An arginine stands at one end of the binding site on the SIS domain of Thermus thermophilus glutamine--fructose-6-phosphate aminotransferase, offering both a positive charge and a long stem to pack against. Beyond it stretches a helical surface rich in leucine, valine and tyrosine.

Target sequence: LALDPREVDRVHVIACGTASYAGLYGKYLLETLARLPTEWDVASEYRYRDPVVDSRTLALAISQSGETIDTLEGLREAKRKGARSLGVINAKGSTLTREVEDVLYIHAGPEIGVASTKAYTAMLVAMALLAVWFGRARGA

The starting design, a 64-residue minibinder with two helices: NKEWENMIKKASEVFDLMLKIHAELLEEAESEEKKKEFRQQAKNIKEAKKITKKLLKKMAKADQ

Here is the predicted structure of the unmutated complex.
């Protein structure tokens, strides 16, 4: 990852659906393991509440497909306001992968069935590893 | 390695919190469809906890 965790003061988690639950738990992981202030918000609401963003804010987009429009629009709003960006994404070549500065791929394979079960597990693991990475880099 | 052991402990505690929250969501679910969804998500959380612990232990050994 090109991102330097010491340049980040806060995280804004942007996700929809099942990924939103992974984002909520990611907030708990980041706060607990890295002492990193984390805002969790539903992507459909994020762009409309005029989020408080600066160059030390990390916009963390979580998406299995990388094509969820509300997540993309939330990320775009954060980037427009100067945030750094990181995507936790399963699908390669998606729109989201091209719009974030860094990508953390989850290797869950094709999603089959009603719920995104394999992707959800991978998202949680990715959030935990990310929190550890921030925590170690920040001396937490 | 004390830093790594602390990280593993804290991560495990957060996963346990996740399971507790999902158990409450399951009890409060309004439909059988939502209950099925929350049961599956709880299984996913348990699996993620195991995978995360294993990976963090591997990373701790590699860091030595």
């Amino acid at each position: 990852l090109a991102l330097d965790p010491r340049e980040v003061d806060r995280v804004h988690v942007i996700a929809c659906g099942t990924a939103s639950y992974a984002g909520l738990y990611g907030k708990y992981l980041l706060e607990t393991l890295a002492r990193l202030p984390t805002e969790w918000d539903v992507a459909s609401e994020y762009r409309y509440r005029d989020p408080v963003v600066d160059s030390r804010t990390l916009a963390l987009a979580i998406s299995q497909s990388g094509e969820t429009i509300d997540t993309l629009e939330g990320l775009r709003e954060a980037k427009r306001k100067g945030a750094r960006s990181l995507g936790v994404i399963n699908a390669k070549g998606s729109t989201l992968t091209r719009e974030v500065e860094d990508v953390l791929y989850i290797h869950a394979g094709p999603e089959i069935g009603v719920a995104s079960t394999k992707a959800y597990t991978a998202m949680l693991v990715a959030m935990a590893l990310l929190a550890v990475w921030f925590g170690r880099a920040r001396g937490a | 390695n004390k830093e790594w052991e602390n990280m593993i402990k804290k991560a495990s505690e957060v996963f346990d919190l996740m399971l507790k929250i999902h158990a409450e969501l399951l009890e409060e679910a309004e439909s059988e469809e939502k209950k099925k969804e929350f049961r599956q998500q709880a299984k996913n959380i348990k699996e993620a906890k195991k995978i995360t612990k294993k990976l963090l232990k591997k990373m701790a050994k590699a860091d030595q």

All structures and shifts in binding described here come from computation, and none has been checked by experiment. Each step mutates the current lead, the best binder so far.

## Step 1

Problem: Binder Trp4 lies against target Val132 and that arginine, Arg136, while Glu37 grazes target Thr18. What does Trp4Glu/Glu37Asn do?

Solution: It is predicted to diminish binding sharply, leaving no reliable pose. Losing the broad indole ring is the likelier cause. The starting design remains the lead.

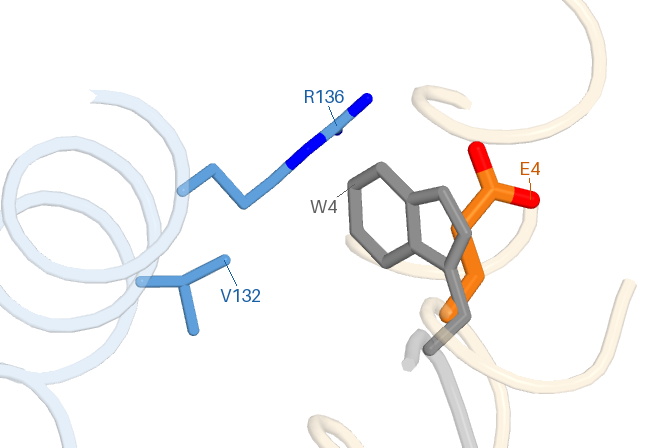
Trp4Glu beside target Val132 and Arg136, with the old side chain gray, the new one orange and target residues blue. Here and below, any dashes link polar atoms that lie close in one sampled model; the text follows the consensus of the predictions, so the two can differ.

## Step 2

Problem: Binder Gln41 rests on target Tyr120, and Ile45 on target Leu124. How does Gln41Asn/Ile45Thr fare?

Solution: Predicted binding diminishes, so the pair is dropped. Asn41 still meets Tyr120, but Thr45 leaves Leu124 to hydrogen-bond with target Tyr25, which may not repay the lost hydrophobic packing.

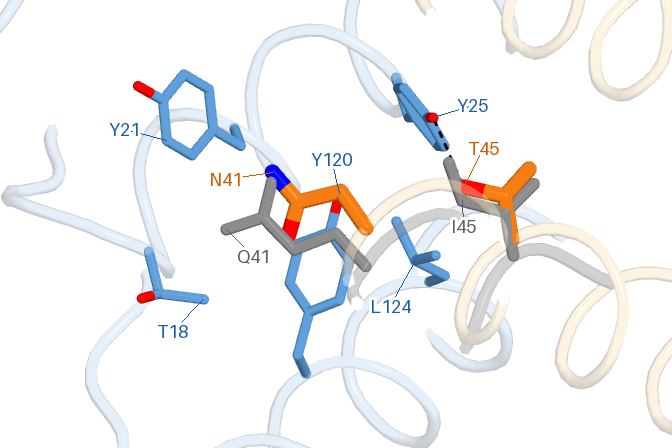
Gln41Asn/Ile45Thr among target Tyr25, Tyr120 and Leu124.

## Step 3

Problem: Binder Lys10 leans on target Thr32 and Leu33, and Asp63 forms a salt bridge with target Arg136. What follows from Lys10Phe/Asp63Tyr?

Solution: Modelled binding falls steeply, and the lead stands. No dependable pose emerges; the lost charge pair, a rigid ring at position 10, or both could be responsible.

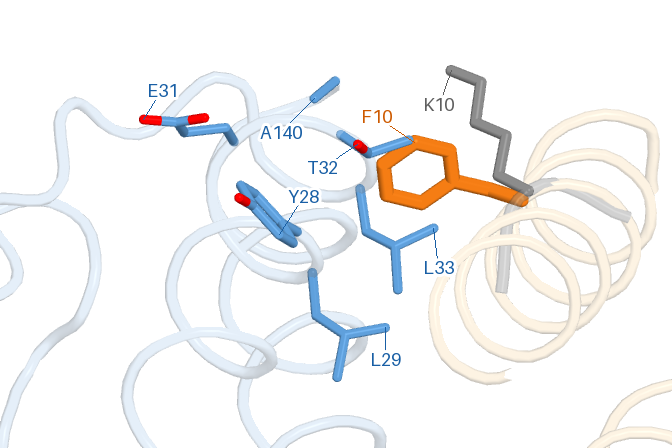
Lys10Phe overlaid on the lead's pose near target Thr32 and Leu33.

## Step 4

Problem: Binder Gln40 touches target Thr117, and Thr52 touches target Ala128. Does Gln40Asp/Thr52Val matter?

Solution: Predicted binding holds about level, and the pair is not adopted. Asp40 loses steady contact, while Val52, similar in size to threonine, adds target Val125. The effects may cancel.

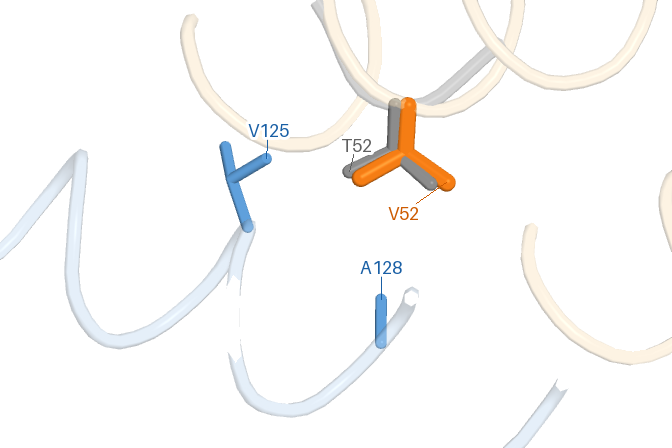
Thr52Val beside target Val125 and Ala128.

## Step 5

Problem: Binder Ile51 and Leu55 meet target Val125 and Leu129, respectively. What about Ile51Val/Leu55Arg?

Solution: Little change in binding is predicted, so the lead stays. Both contacts survive, probably because valine remains hydrophobic and arginine's stem can substitute for leucine.

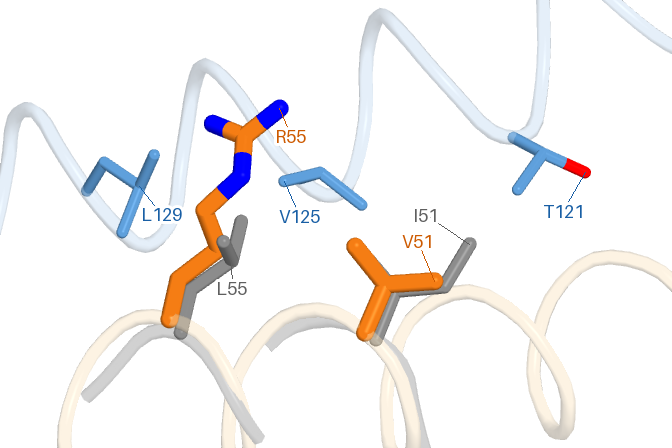
Ile51Val/Leu55Arg with target Val125 and Leu129.

## Step 6

Problem: Binder Phe38 brushes target Tyr21, and Ala48 sits against target Leu124. How does Phe38Leu/Ala48Leu compare?

Solution: The pair is predicted to diminish binding greatly and is discarded. The pose is uncertain, but leucine may overfill the space alanine occupies.

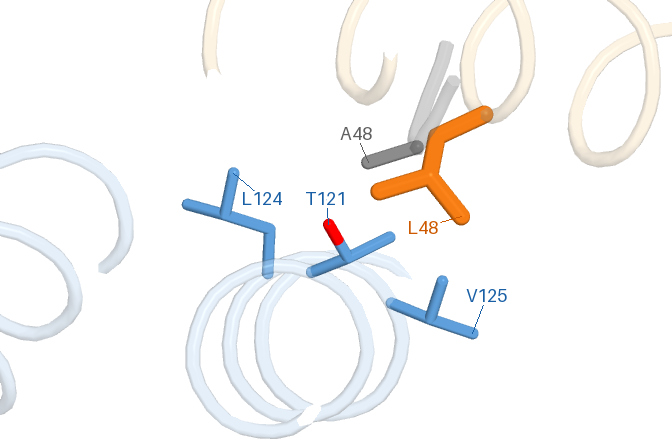
Ala48Leu facing target Thr121, Leu124 and Val125.

## Step 7

Problem: Binder Phe15 covers target Ala128; Asn44 hydrogen-bonds to target Thr121 and the Thr117 backbone. What does Phe15Ile/Asn44Gln bring?

Solution: Diminished binding is predicted, and neither mutation is kept. Without a trustworthy pose, lost aromatic packing and disturbed hydrogen bonds are both plausible.

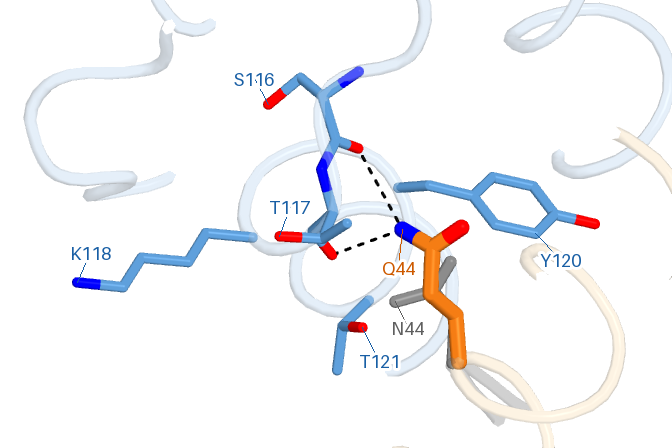
Asn44Gln near target Thr117, Tyr120 and Thr121.

## Step 8

Problem: Binder Lys10 contacts target Thr32 and Leu33, and Thr52 faces target Ala128. What happens with Lys10Ser/Thr52Tyr?

Solution: Computed binding drops far below that of the lead, which stays. The binder has no clear placement: tyrosine may crowd Ala128, and serine may be too short to pack.

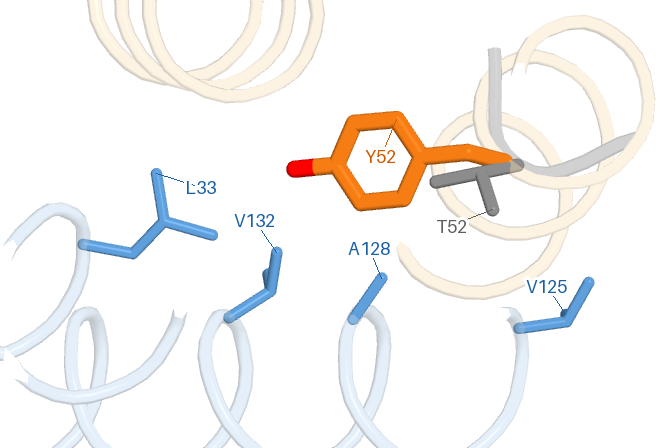
Thr52Tyr overlaid on the lead's pose near target Val125, Ala128 and Val132.

## Step 9

Problem: Binder Ile21 skims target Tyr25 and Tyr28, while Gln41 meets target Tyr120. Where does Ile21Val/Gln41Glu land?

Solution: It is predicted to diminish binding and is set aside. No reliable contacts explain this, though a charge beside Tyr120 could be costly to bury.

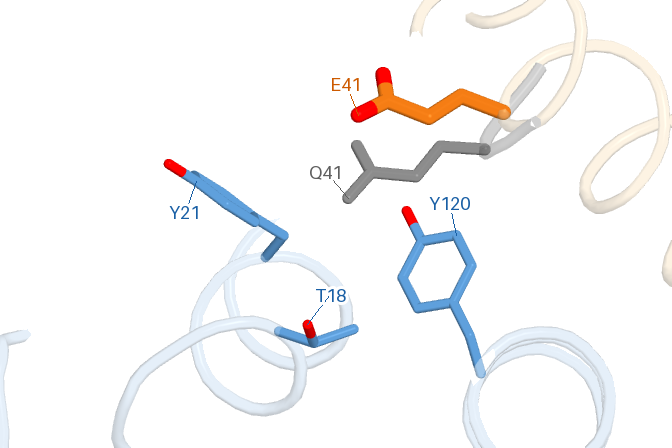
Gln41Glu with target Thr18, Tyr21 and Tyr120.

## Step 10

Problem: Binder Glu47 lightly touches target Thr121, and Thr52 adjoins target Ala128. What comes of Glu47Thr/Thr52Tyr?

Solution: Predicted binding diminishes severely, so the lead holds. The pose is unresolved, but a second large loss involving Tyr52, where valine is tolerated, suggests limited room.

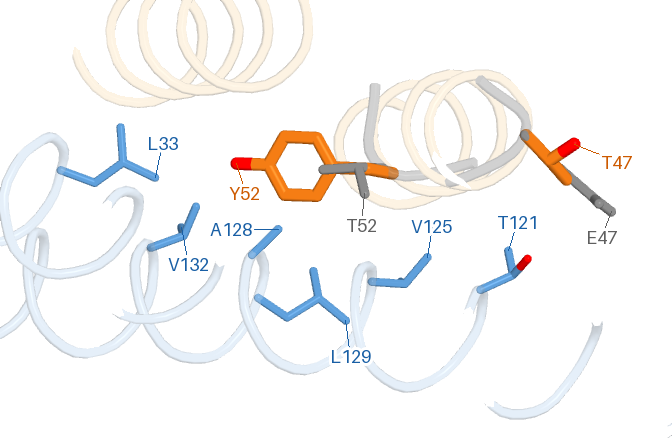
Glu47Thr/Thr52Tyr along target Thr121, Val125 and Ala128.

## Step 11

Problem: Binder Met7 nestles among target Leu33, Val132, Gly135 and Arg136; Asn44 bonds to target Thr117 and Thr121. What does Met7Tyr/Asn44Glu do?

Solution: It is predicted to boost binding and becomes the current lead. Tyr7 keeps methionine's contacts and hydrogen-bonds to the backbone of Gly135 and Arg136. Glu44 gives up Thr117 but bonds to both the backbone and side chain of Thr121. Either set of polar anchors could explain the gain.

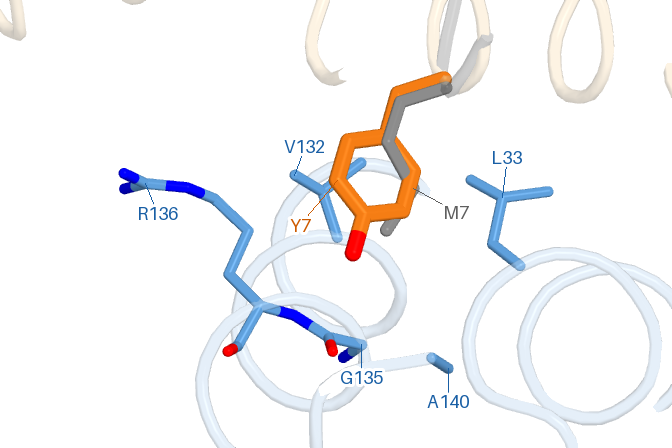
Met7Tyr among target Leu33, Val132, Gly135 and Arg136.

## Step 12

Problem: Binder Trp4 still covers target Val132 and Arg136, and Lys10 meets target Thr32 and Leu33. How does this lead respond to Trp4Glu/Lys10Phe?

Solution: A large predicted loss of binding rules the pair out. No credible pose remains. Both mutations appear in earlier losses, but never alone, so their shares are unknown.

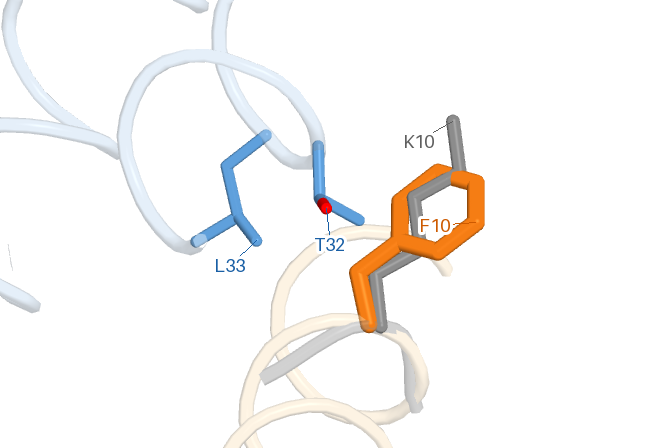
Lys10Phe superimposed on the lead's pose by target Thr32 and Leu33.

## Step 13

Problem: Binder Ile45 contacts target Tyr120 and Leu124, and Glu47 now rests on target Thr121. What follows from Ile45Pro/Glu47His?

Solution: Binding is predicted to diminish drastically, and the lead is retained. The pose is unreliable; proline, lacking a backbone amide hydrogen, probably disrupts the second helix.

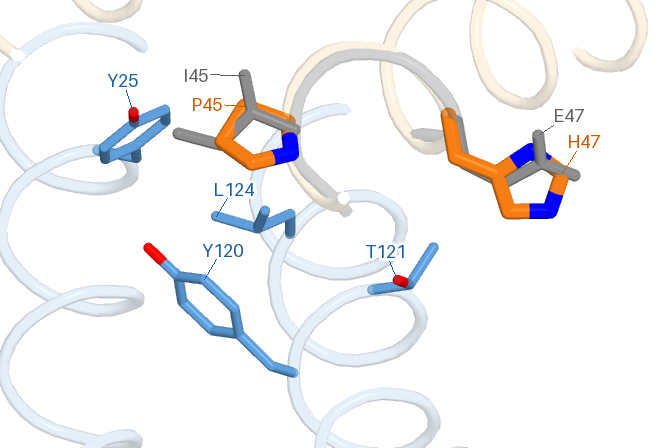
Ile45Pro/Glu47His near target Tyr120, Thr121 and Leu124.

## Step 14

Problem: Binder Glu3 forms a salt bridge with target Arg136, and Glu47 touches target Thr121. What does shortening both, through Glu3Asp/Glu47Asp, do?

Solution: Modelled binding is essentially unchanged, and the glutamates stay. Asp3 loses the bridge and Asp47 only grazes Thr121, suggesting that neither contact contributes much.

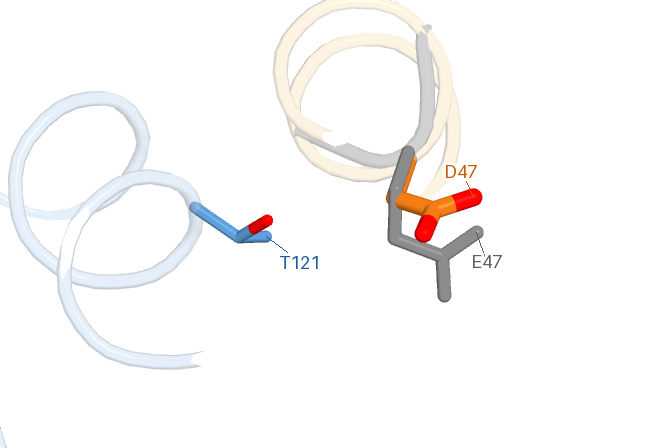
Glu47Asp beside target Thr121.

## Step 15

Problem: Binder His22 lies against target Tyr21 and Tyr25, hydrogen-bonding to the latter; Lys43 has no lasting target contact. How does His22Thr/Lys43Glu fare?

Solution: A predicted boost in binding makes this the current lead. Thr22 keeps the hydrogen bond without the packing, and Glu43 has no steady partner, so the contacts do not explain the gain.

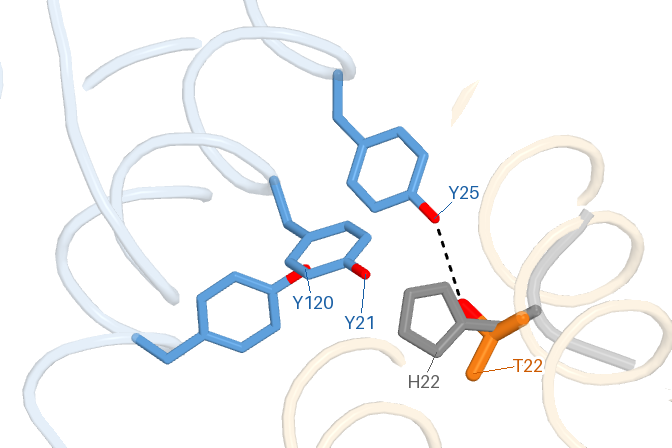
His22Thr with target Tyr21, Tyr25 and Tyr120.

## Step 16

Problem: Binder Glu13 lacks a stable target partner, while Met18 touches target Tyr25 and Leu29. What about Glu13Arg/Met18Ala?

Solution: The pair is predicted to boost binding and is carried forward. Arg13 stays unengaged, Ala18 retains only Tyr25, and binder Leu25 gains contact with target Tyr21. Perhaps the smaller side chain lets the first helix settle closer.

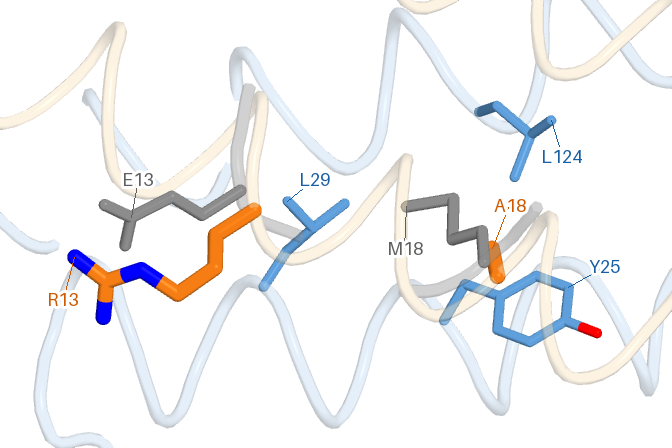
Glu13Arg/Met18Ala with target Tyr25, Leu29 and Leu124.

## Step 17

Problem: Binder Val14 sits among target Tyr28, Leu29 and Thr32, and Glu47 meets target Thr121. What does Val14Lys/Glu47Gln bring?

Solution: Predicted binding diminishes, so both are rejected. Lys14 keeps the same neighbors, Gln47 scarcely reaches Thr121, and binder Tyr7 loses its packing against target Gly135. A charge in largely nonpolar surroundings may be the cost.

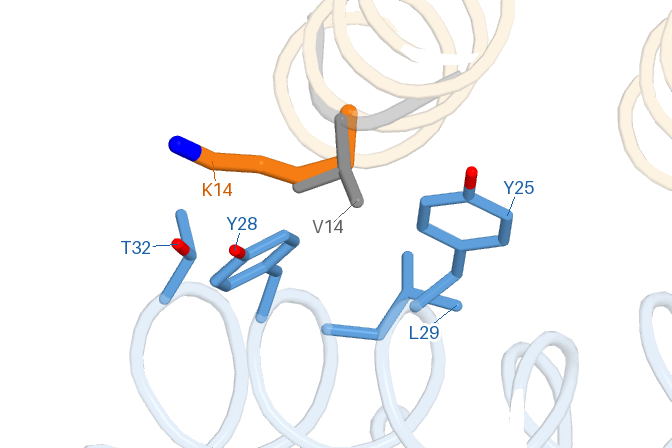
Val14Lys among target Tyr28, Leu29 and Thr32.

## What the target wants

The best design comes from step 16. It carries Met7Tyr/Glu13Arg/Met18Ala/His22Thr/Lys43Glu/Asn44Glu, a combination predicted to boost binding greatly over the start.

Final sequence: NKEWENYIKKASRVFDLALKITAELLEEAESEEKKKEFRQQAEEIKEAKKITKKLLKKMAKADQ

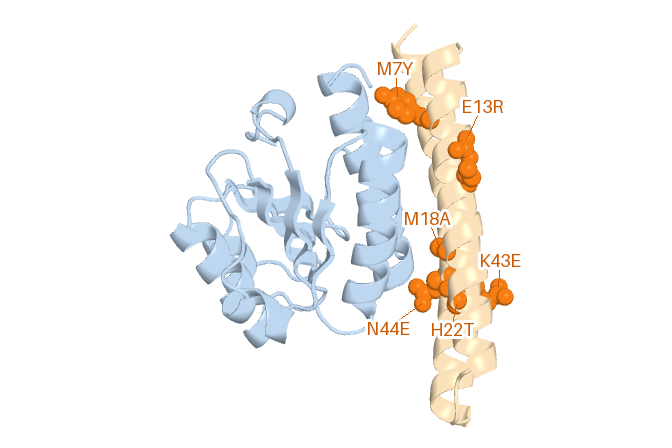
The final complex, with the target pale blue, the binder pale orange and mutated side chains as orange spheres.

Because the mutations come in pairs, lessons about single positions are inferences. Around target Val132 and Arg136, the predictions favor aromatic binder residues: Trp4 for packing and Tyr7 for packing plus backbone hydrogen bonds. The Asp63 salt bridge may matter, while that of Glu3 looks dispensable. Along the target helix from Tyr21 to Leu33, they favor the binder's flexible Lys10, nonpolar Val14 and small residues at 18 and 22.

Against the target stretch from Tyr120 to Ala128, they favor binder Phe15, neutral Gln41, hydrogen-bonding Glu44, hydrophobic Ile45 and compact residues at 48 and 52. They disfavor bulk at those last two positions, charge at 4, 14 or 41, and proline within the second helix.